Mutations in a minibinder against a DinB family protein

The site on this DinB family protein, from a Thorarchaeota archaeon, posed a problem of mixed chemistry. Its largely helical surface placed methionines and aromatic rings beside charged side chains, so a partner had to cover greasy patches while accommodating groups that are costly to remove from water.

Target sequence: MNMGKISDVLLESLKREANQTRVVLSTAEGEDLNFAPKESMRNMKQLANHTVQIPHMDIAIYSGELDSRDAAQKRERNLNRNSIKEMLGVFDEGLEKMIEFFQGKSDNEMLEENLKPFYMEEGMESWAHYLSECISHLAMHKMQLWMYLKLAGVNVDMMTYYGIESH

Starting sequence of the 77-residue binder: MKKISKESLKALLKFLDSQIKKFSSKKGYDKEAIKEMLAEMIETFIALIDKGDVENPEMAEEFKKILKKKKKNLSKK

Structure prediction before any mutation:
Amino acid sequence: MNMGKISDVLLESLKREANQTRVVLSTAEGEDLNFAPKESMRNMKQLANHTVQIPHMDIAIYSGELDSRDAAQKRERNLNRNSIKEMLGVFDEGLEKMIEFFQGKSDNEMLEENLKPFYMEEGMESWAHYLSECISHLAMHKMQLWMYLKLAGVNVDMMTYYGIESH
Amino acid sequence: MKKISKESLKALLKFLDSQIKKFSSKKGYDKEAIKEMLAEMIETFIALIDKGDVENPEMAEEFKKILKKKKKNLSKK
Repeated sequence: MNMGKISDVLLESLKREANQTRVVLSTAEGEDLNFAPKESMRNMKQLANHTVQIPHMDIAIYSGELDSRDAAQKRERNLNRNSIKEMLGVFDEGLEKMIEFFQGKSDNEMLEENLKPFYMEEGMESWAHYLSECISHLAMHKMQLWMYLKLAGVNVDMMTYYGIESH
Repeated sequence: MKKISKESLKALLKFLDSQIKKFSSKKGYDKEAIKEMLAEMIETFIALIDKGDVENPEMAEEFKKILKKKKKNLSKK
């Protein structure tokens, strides 16, 4: 397998972020998943589902496999789960697929601007761009999930946020 | 439950601000979905400050003013 430097660096960042997200998500096990900061905002169950679906969804959208908003929304609904344990299973499956997809891509393959997701009117982007954005997308929802847990009264701190378990 | 330290609040605000700048200036994103996500993140952060579990309430109120301004600017873009 001939891995490029770009894919190797980004995959290490993805794995680190995913490990931190997994720790944060696991602290929600046994908690009230109906919690929301405001009535107009997603509840904990919806946010956690969205977060664990990122590996499946981002690749499928950026690659063009899902070519409409309706197709993407249908896939999201099919990936919804009822428990944190089941959601972590979705997360691990999607992460494995992402790692397999990016392993062995050369720097030229990562930098070629040949991707045009369904919402994009003009121009194209590269896998290096979109994998970096997938990592950021995950990191943002990790932060949001941590804040939800804190608001819900769960005993989380910045060690939890960075994936450091002290129990 | 431990109060959120000012260092933690600064780190969270710095991360959020970097994401707002990144998504505001780049193409290739679903812009409406990103705006909605960032607005929800900002509202979550404001709710966290309003809960009152923060070490430095005066700094937290300053951060809240910054967050409200950033949310307002999202709707203009």

All structures and binding outcomes described here were predicted by computation, and none came from an experiment. At each step, a script applied mutations to the template, the best design so far, and the result was compared with that template. Mutations always refer to the binder.

Step 1, L12I with D30M, was predicted to be harmful. In helix 1, isoleucine kept target M143 but exchanged Y161 for W146 and M147. In the following loop, neutral methionine still lay against target Y119 but could not replace the aspartate's salt bridge to R69.

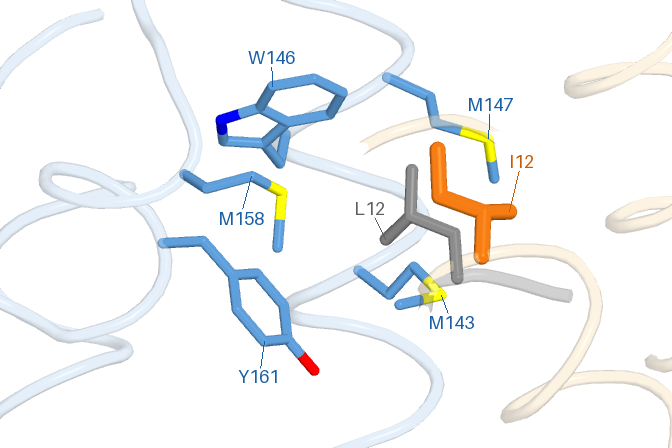
L12I with target M143, W146, M147, M158 and Y161, showing the old side chain in gray, the new in orange and the target's residues in blue. Here and below, any dashes link polar atoms that lie close in one sampled model; the text follows the consensus of the predictions, so the two can differ.

Step 2 paired F45M with K51R, and the prediction was again harmful. Both lay in helix 2, where arginine preserved the contact with target L151, while methionine kept target M147 but lost M143. The phenyl ring may have spanned those two methionines better.

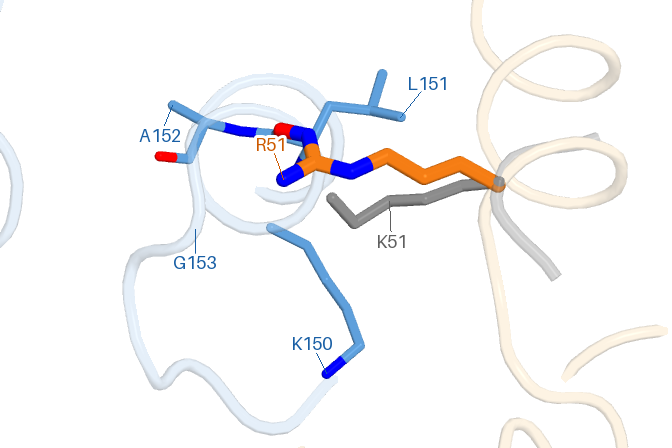
K51R beside target K150, L151, A152 and G153.

I4W and F45Y, in step 3, were predicted to be very harmful. Near the binder's N terminus, tryptophan rested on target K150 as isoleucine had. Tyrosine lost target M143, perhaps because its hydroxyl suited the nonpolar patch poorly, although the tryptophan's bulk could also have contributed.

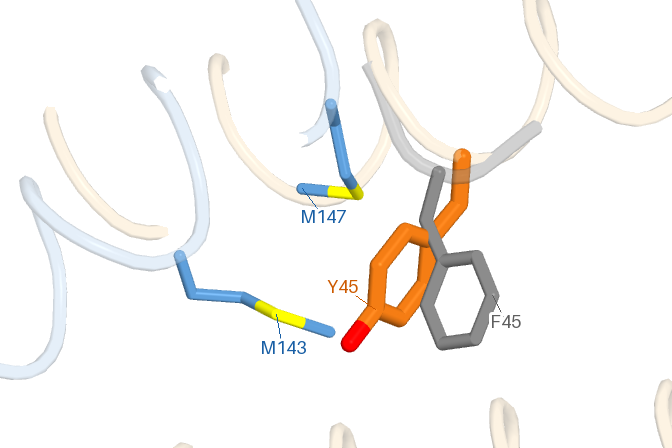
F45Y with target M143 and M147.

Step 4 introduced K22N and E40G, a pair predicted to be harmful. The shorter asparagine gave up a salt bridge to target E133 and a hydrogen bond to S136. Glycine, which also tends to destabilize helices, removed the salt bridge to target R42 and the glutamate's hydrogen bond to Q144.

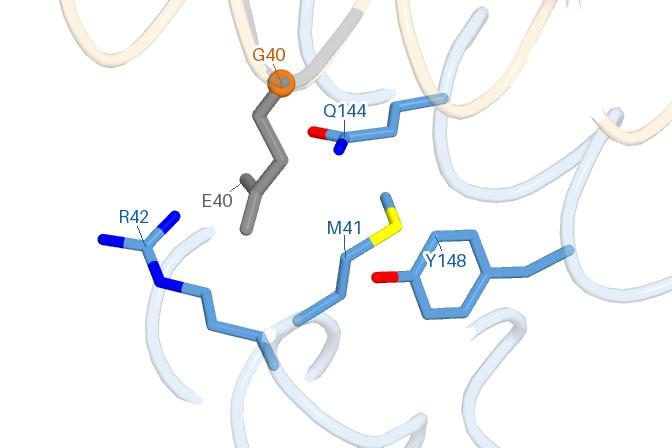
E40G near target M41, R42, Q144 and Y148.

For I4R with Q19K, step 5, the predicted effect was severely harmful. Arginine left target K150 and found no stable partner, while lysine traded packing against target M140 for a hydrogen bond to S136. Binder S8 and L12 also lost contacts, suggesting that helix 1 sat less snugly.

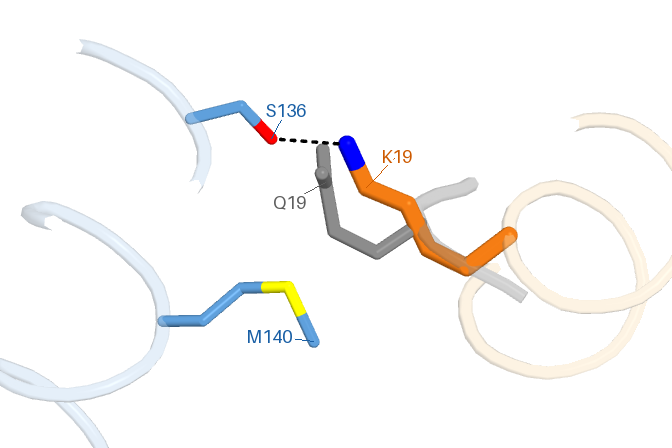
Q19K with target S136 and M140.

Step 6 combined M37S and E40F and was predicted to be very harmful. Methionine had covered target H137, M140 and H141, whereas the small serine only grazed the latter two. Phenylalanine lay against target R42 without pairing with its charge, and binder E43 lost its salt bridge to target K38.

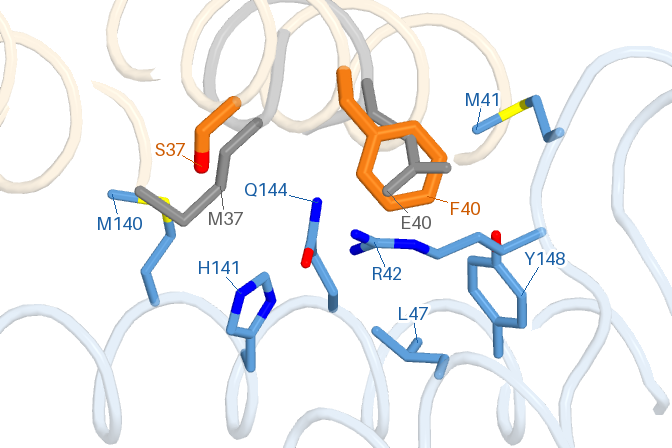
E40F and M37S among target M41, R42, M140, H141 and Q144.

K22E and K51F, in step 7, were predicted to be harmless, with no clear gain, so the template stayed. The charge reversal broke the salt bridge to target E133 but kept the hydrogen bond to S136, and phenylalanine only brushed target L151. Neither that bridge nor close packing at position 51 appeared essential.

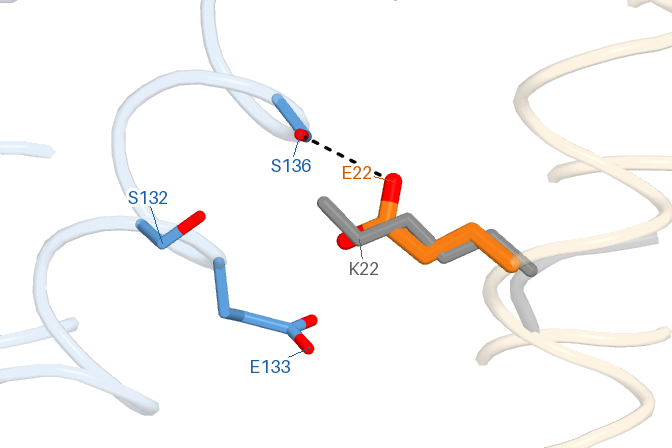
K22E beside target S132, E133 and S136.

Step 8, L48A with K51A, was strongly harmful in the prediction. Leucine had nestled among target M147, K150 and L151, and both alanines scarcely reached the surface. Since position 51 had tolerated looser contact in step 7, the missing leucine was the likelier cause.

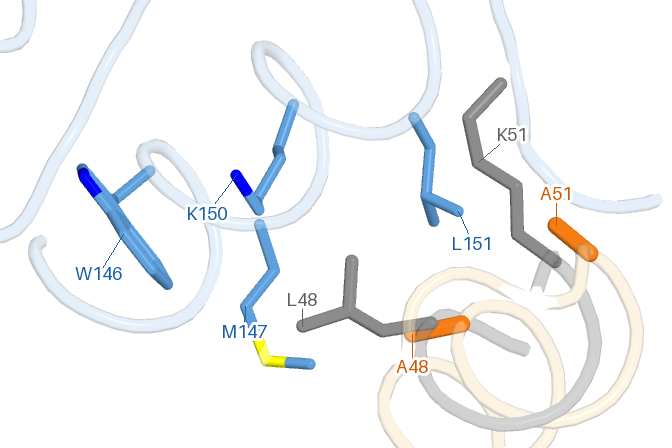
L48A and K51A with target W146, M147, K150 and L151.

In step 9, L16E and M37L were predicted to be harmful. Position 16 remained at the fringe of target M143, now placing a charge near that nonpolar residue. Leucine at 37 retained target M140 and H141 but not H137, possibly for want of methionine's reach.

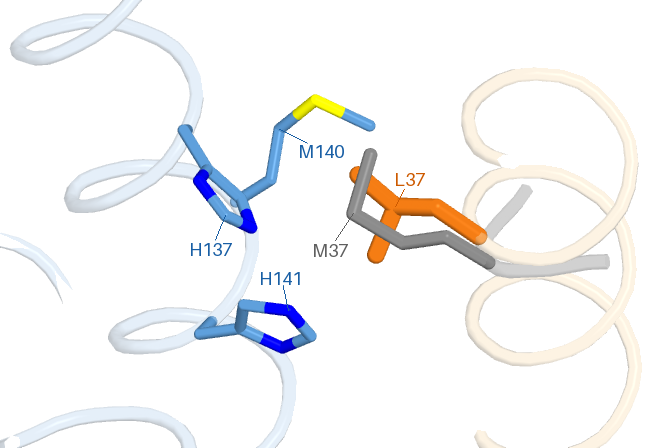
M37L near target H137, M140 and H141.

A harmful effect was predicted for step 10, E43K with L48F. Lysine replaced the salt bridge to target K38 with a like charge. Phenylalanine kept the leucine's partners and added target W146, so either its bulk fitted poorly or any benefit was outweighed by the charge reversal.

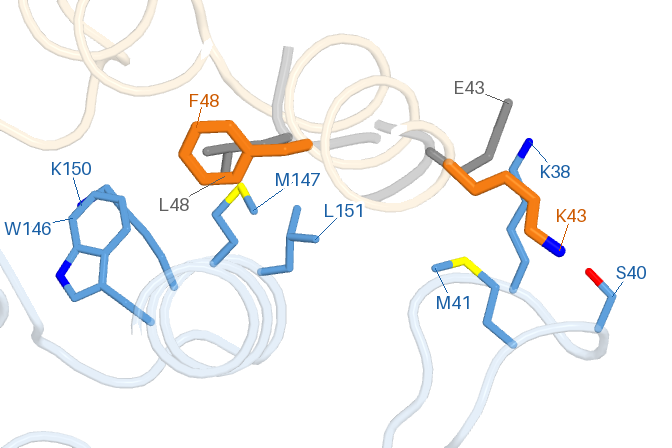
L48F and E43K with target K38, M41, W146, M147, K150 and L151.

Step 11 brought S24L and D30S, together predicted to be harmful. Position 24 had no lasting contact with the target in either form. Serine at 30 kept target Y119 but lost R69, as methionine had, which pointed to a role for the aspartate's charge.

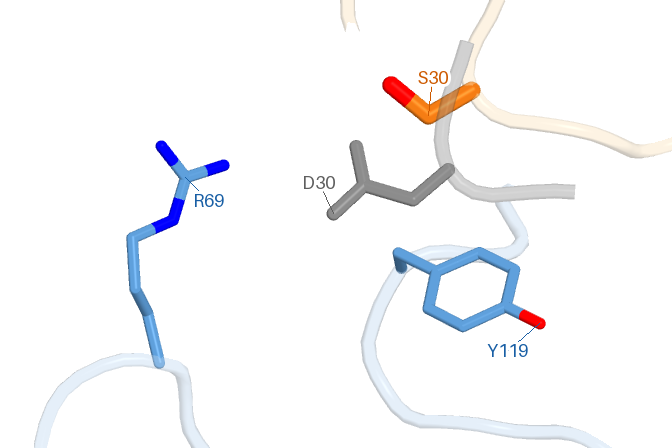
D30S with target R69 and Y119.

A11E and K26S, in step 12, were predicted to be helpful, and both entered the template. Alanine had made no stable contact, whereas the longer glutamate reached from helix 1 to lie against target Y162 and hydrogen-bond with it. Serine gave up only glancing contacts with target H129 and E133. The tyrosine interaction was a plausible source of the gain, though it was not tested alone.

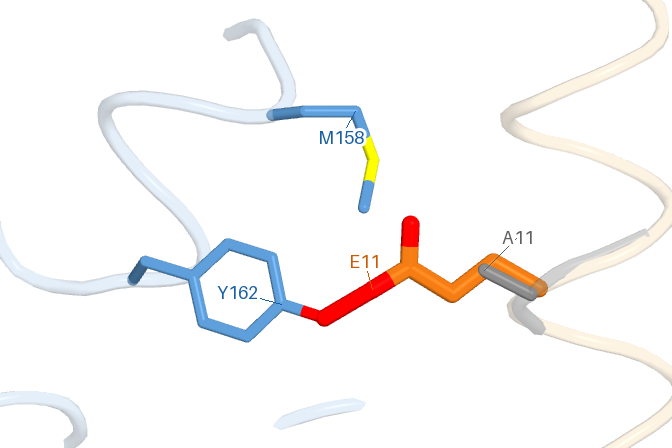
A11E beside target M158 and Y162.

Step 13 added F23M and E43P to the new template and was predicted to be very harmful. Methionine lost the ring's contacts with target E133 and M140. Proline removed the salt bridge to target K38 and, lacking a backbone amide hydrogen, may have strained helix 2.

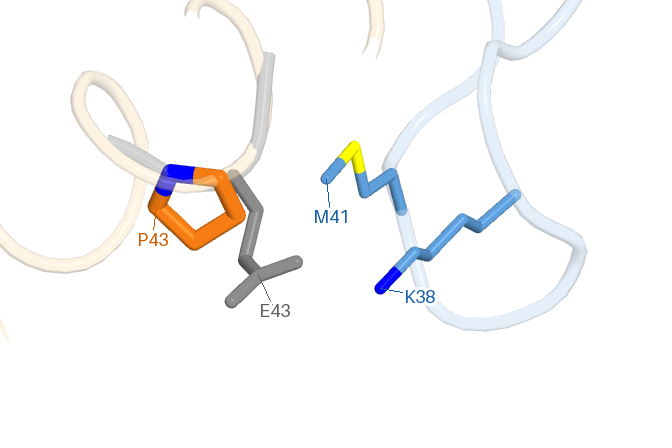
E43P with target K38 and M41.

The prediction for step 14, M1S with E58K, was helpful, and both were carried forward. The first residue went from resting on target G153 to skimming K150 and N155, while position 58, in helix 3, stayed off the interface. Elsewhere, binder L12 gained target M147 and binder Q19 bonded to target S136, but other contacts disappeared. The contacts did not clearly explain the gain.

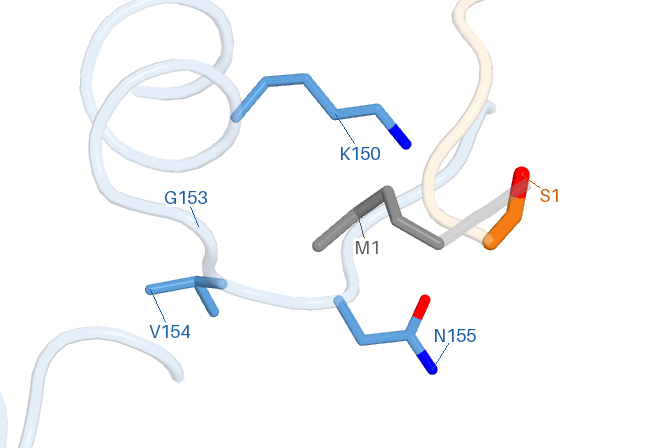
M1S near target K150, G153, V154 and N155.

L48V and N73E, in step 15, were predicted to be harmful. Valine kept target M147 and L151 but fell short of K150, and position 73 had no steady partner before or after. Valine's smaller size and lower helix propensity offered a possible explanation.

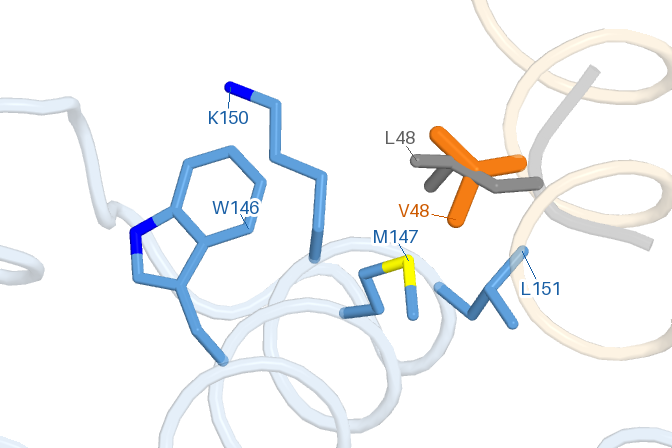
L48V with target W146, M147, K150 and L151.

Step 16 joined K22I to K27R, with a harmful predicted effect. Isoleucine could not form the hydrogen bonds that lysine made to target S132 and S136 in this template. Position 27 exchanged a backbone hydrogen bond to target H129 for a salt bridge to E125, which apparently did not compensate.

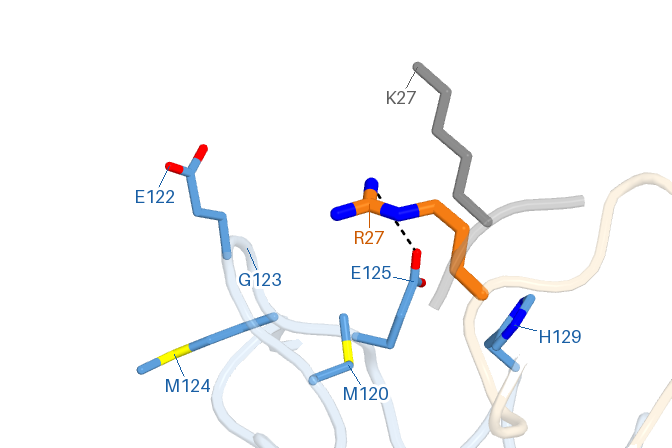
K27R near target M120, M124, E125 and H129.

The best design overall came from step 14 and carried M1S, A11E, K26S and E58K. It was predicted to bind better than the starting design, and its interface was modelled with confidence.

Final sequence: SKKISKESLKELLKFLDSQIKKFSSSKGYDKEAIKEMLAEMIETFIALIDKGDVENPKMAEEFKKILKKKKKNLSKK

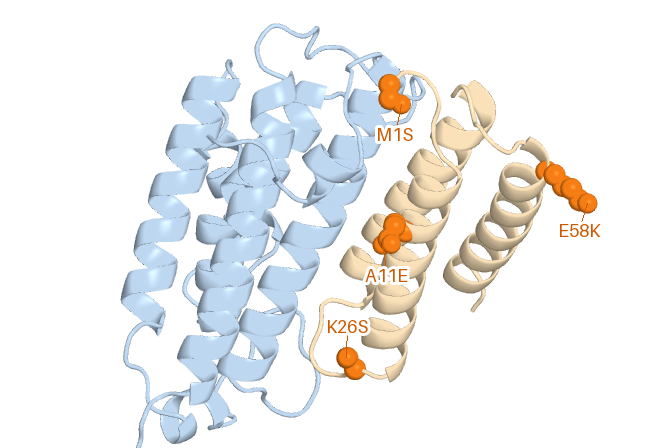
The final complex, with the target in pale blue, the binder in pale orange and the side chains that differ from the start as orange spheres.

The predictions favored a binder that laid nonpolar side chains over the target's methionines, although paired mutations left each position's role an inference. Binder L12, F15 and F23 in helix 1, with M37, M41, F45 and L48 in helix 2, covered the surface around target M140, M143 and M147. Shape seemed to matter as well as greasiness, with methionine preferred at 37, phenylalanine at 45 and leucine at 48, and isoleucine at 4 beside target K150.

Around this core, the predictions favored acidic residues at binder positions 30, 40 and 43, facing target R69, R42 and K38 respectively. They also favored a glutamate at 11 reaching target Y162 and a side chain at 22 that kept a hydrogen bond to target S136. The changes to avoid were shrinking or reshaping the core residues, neutralizing or reversing the three salt-bridging acids, and placing glycine or proline in helix 2.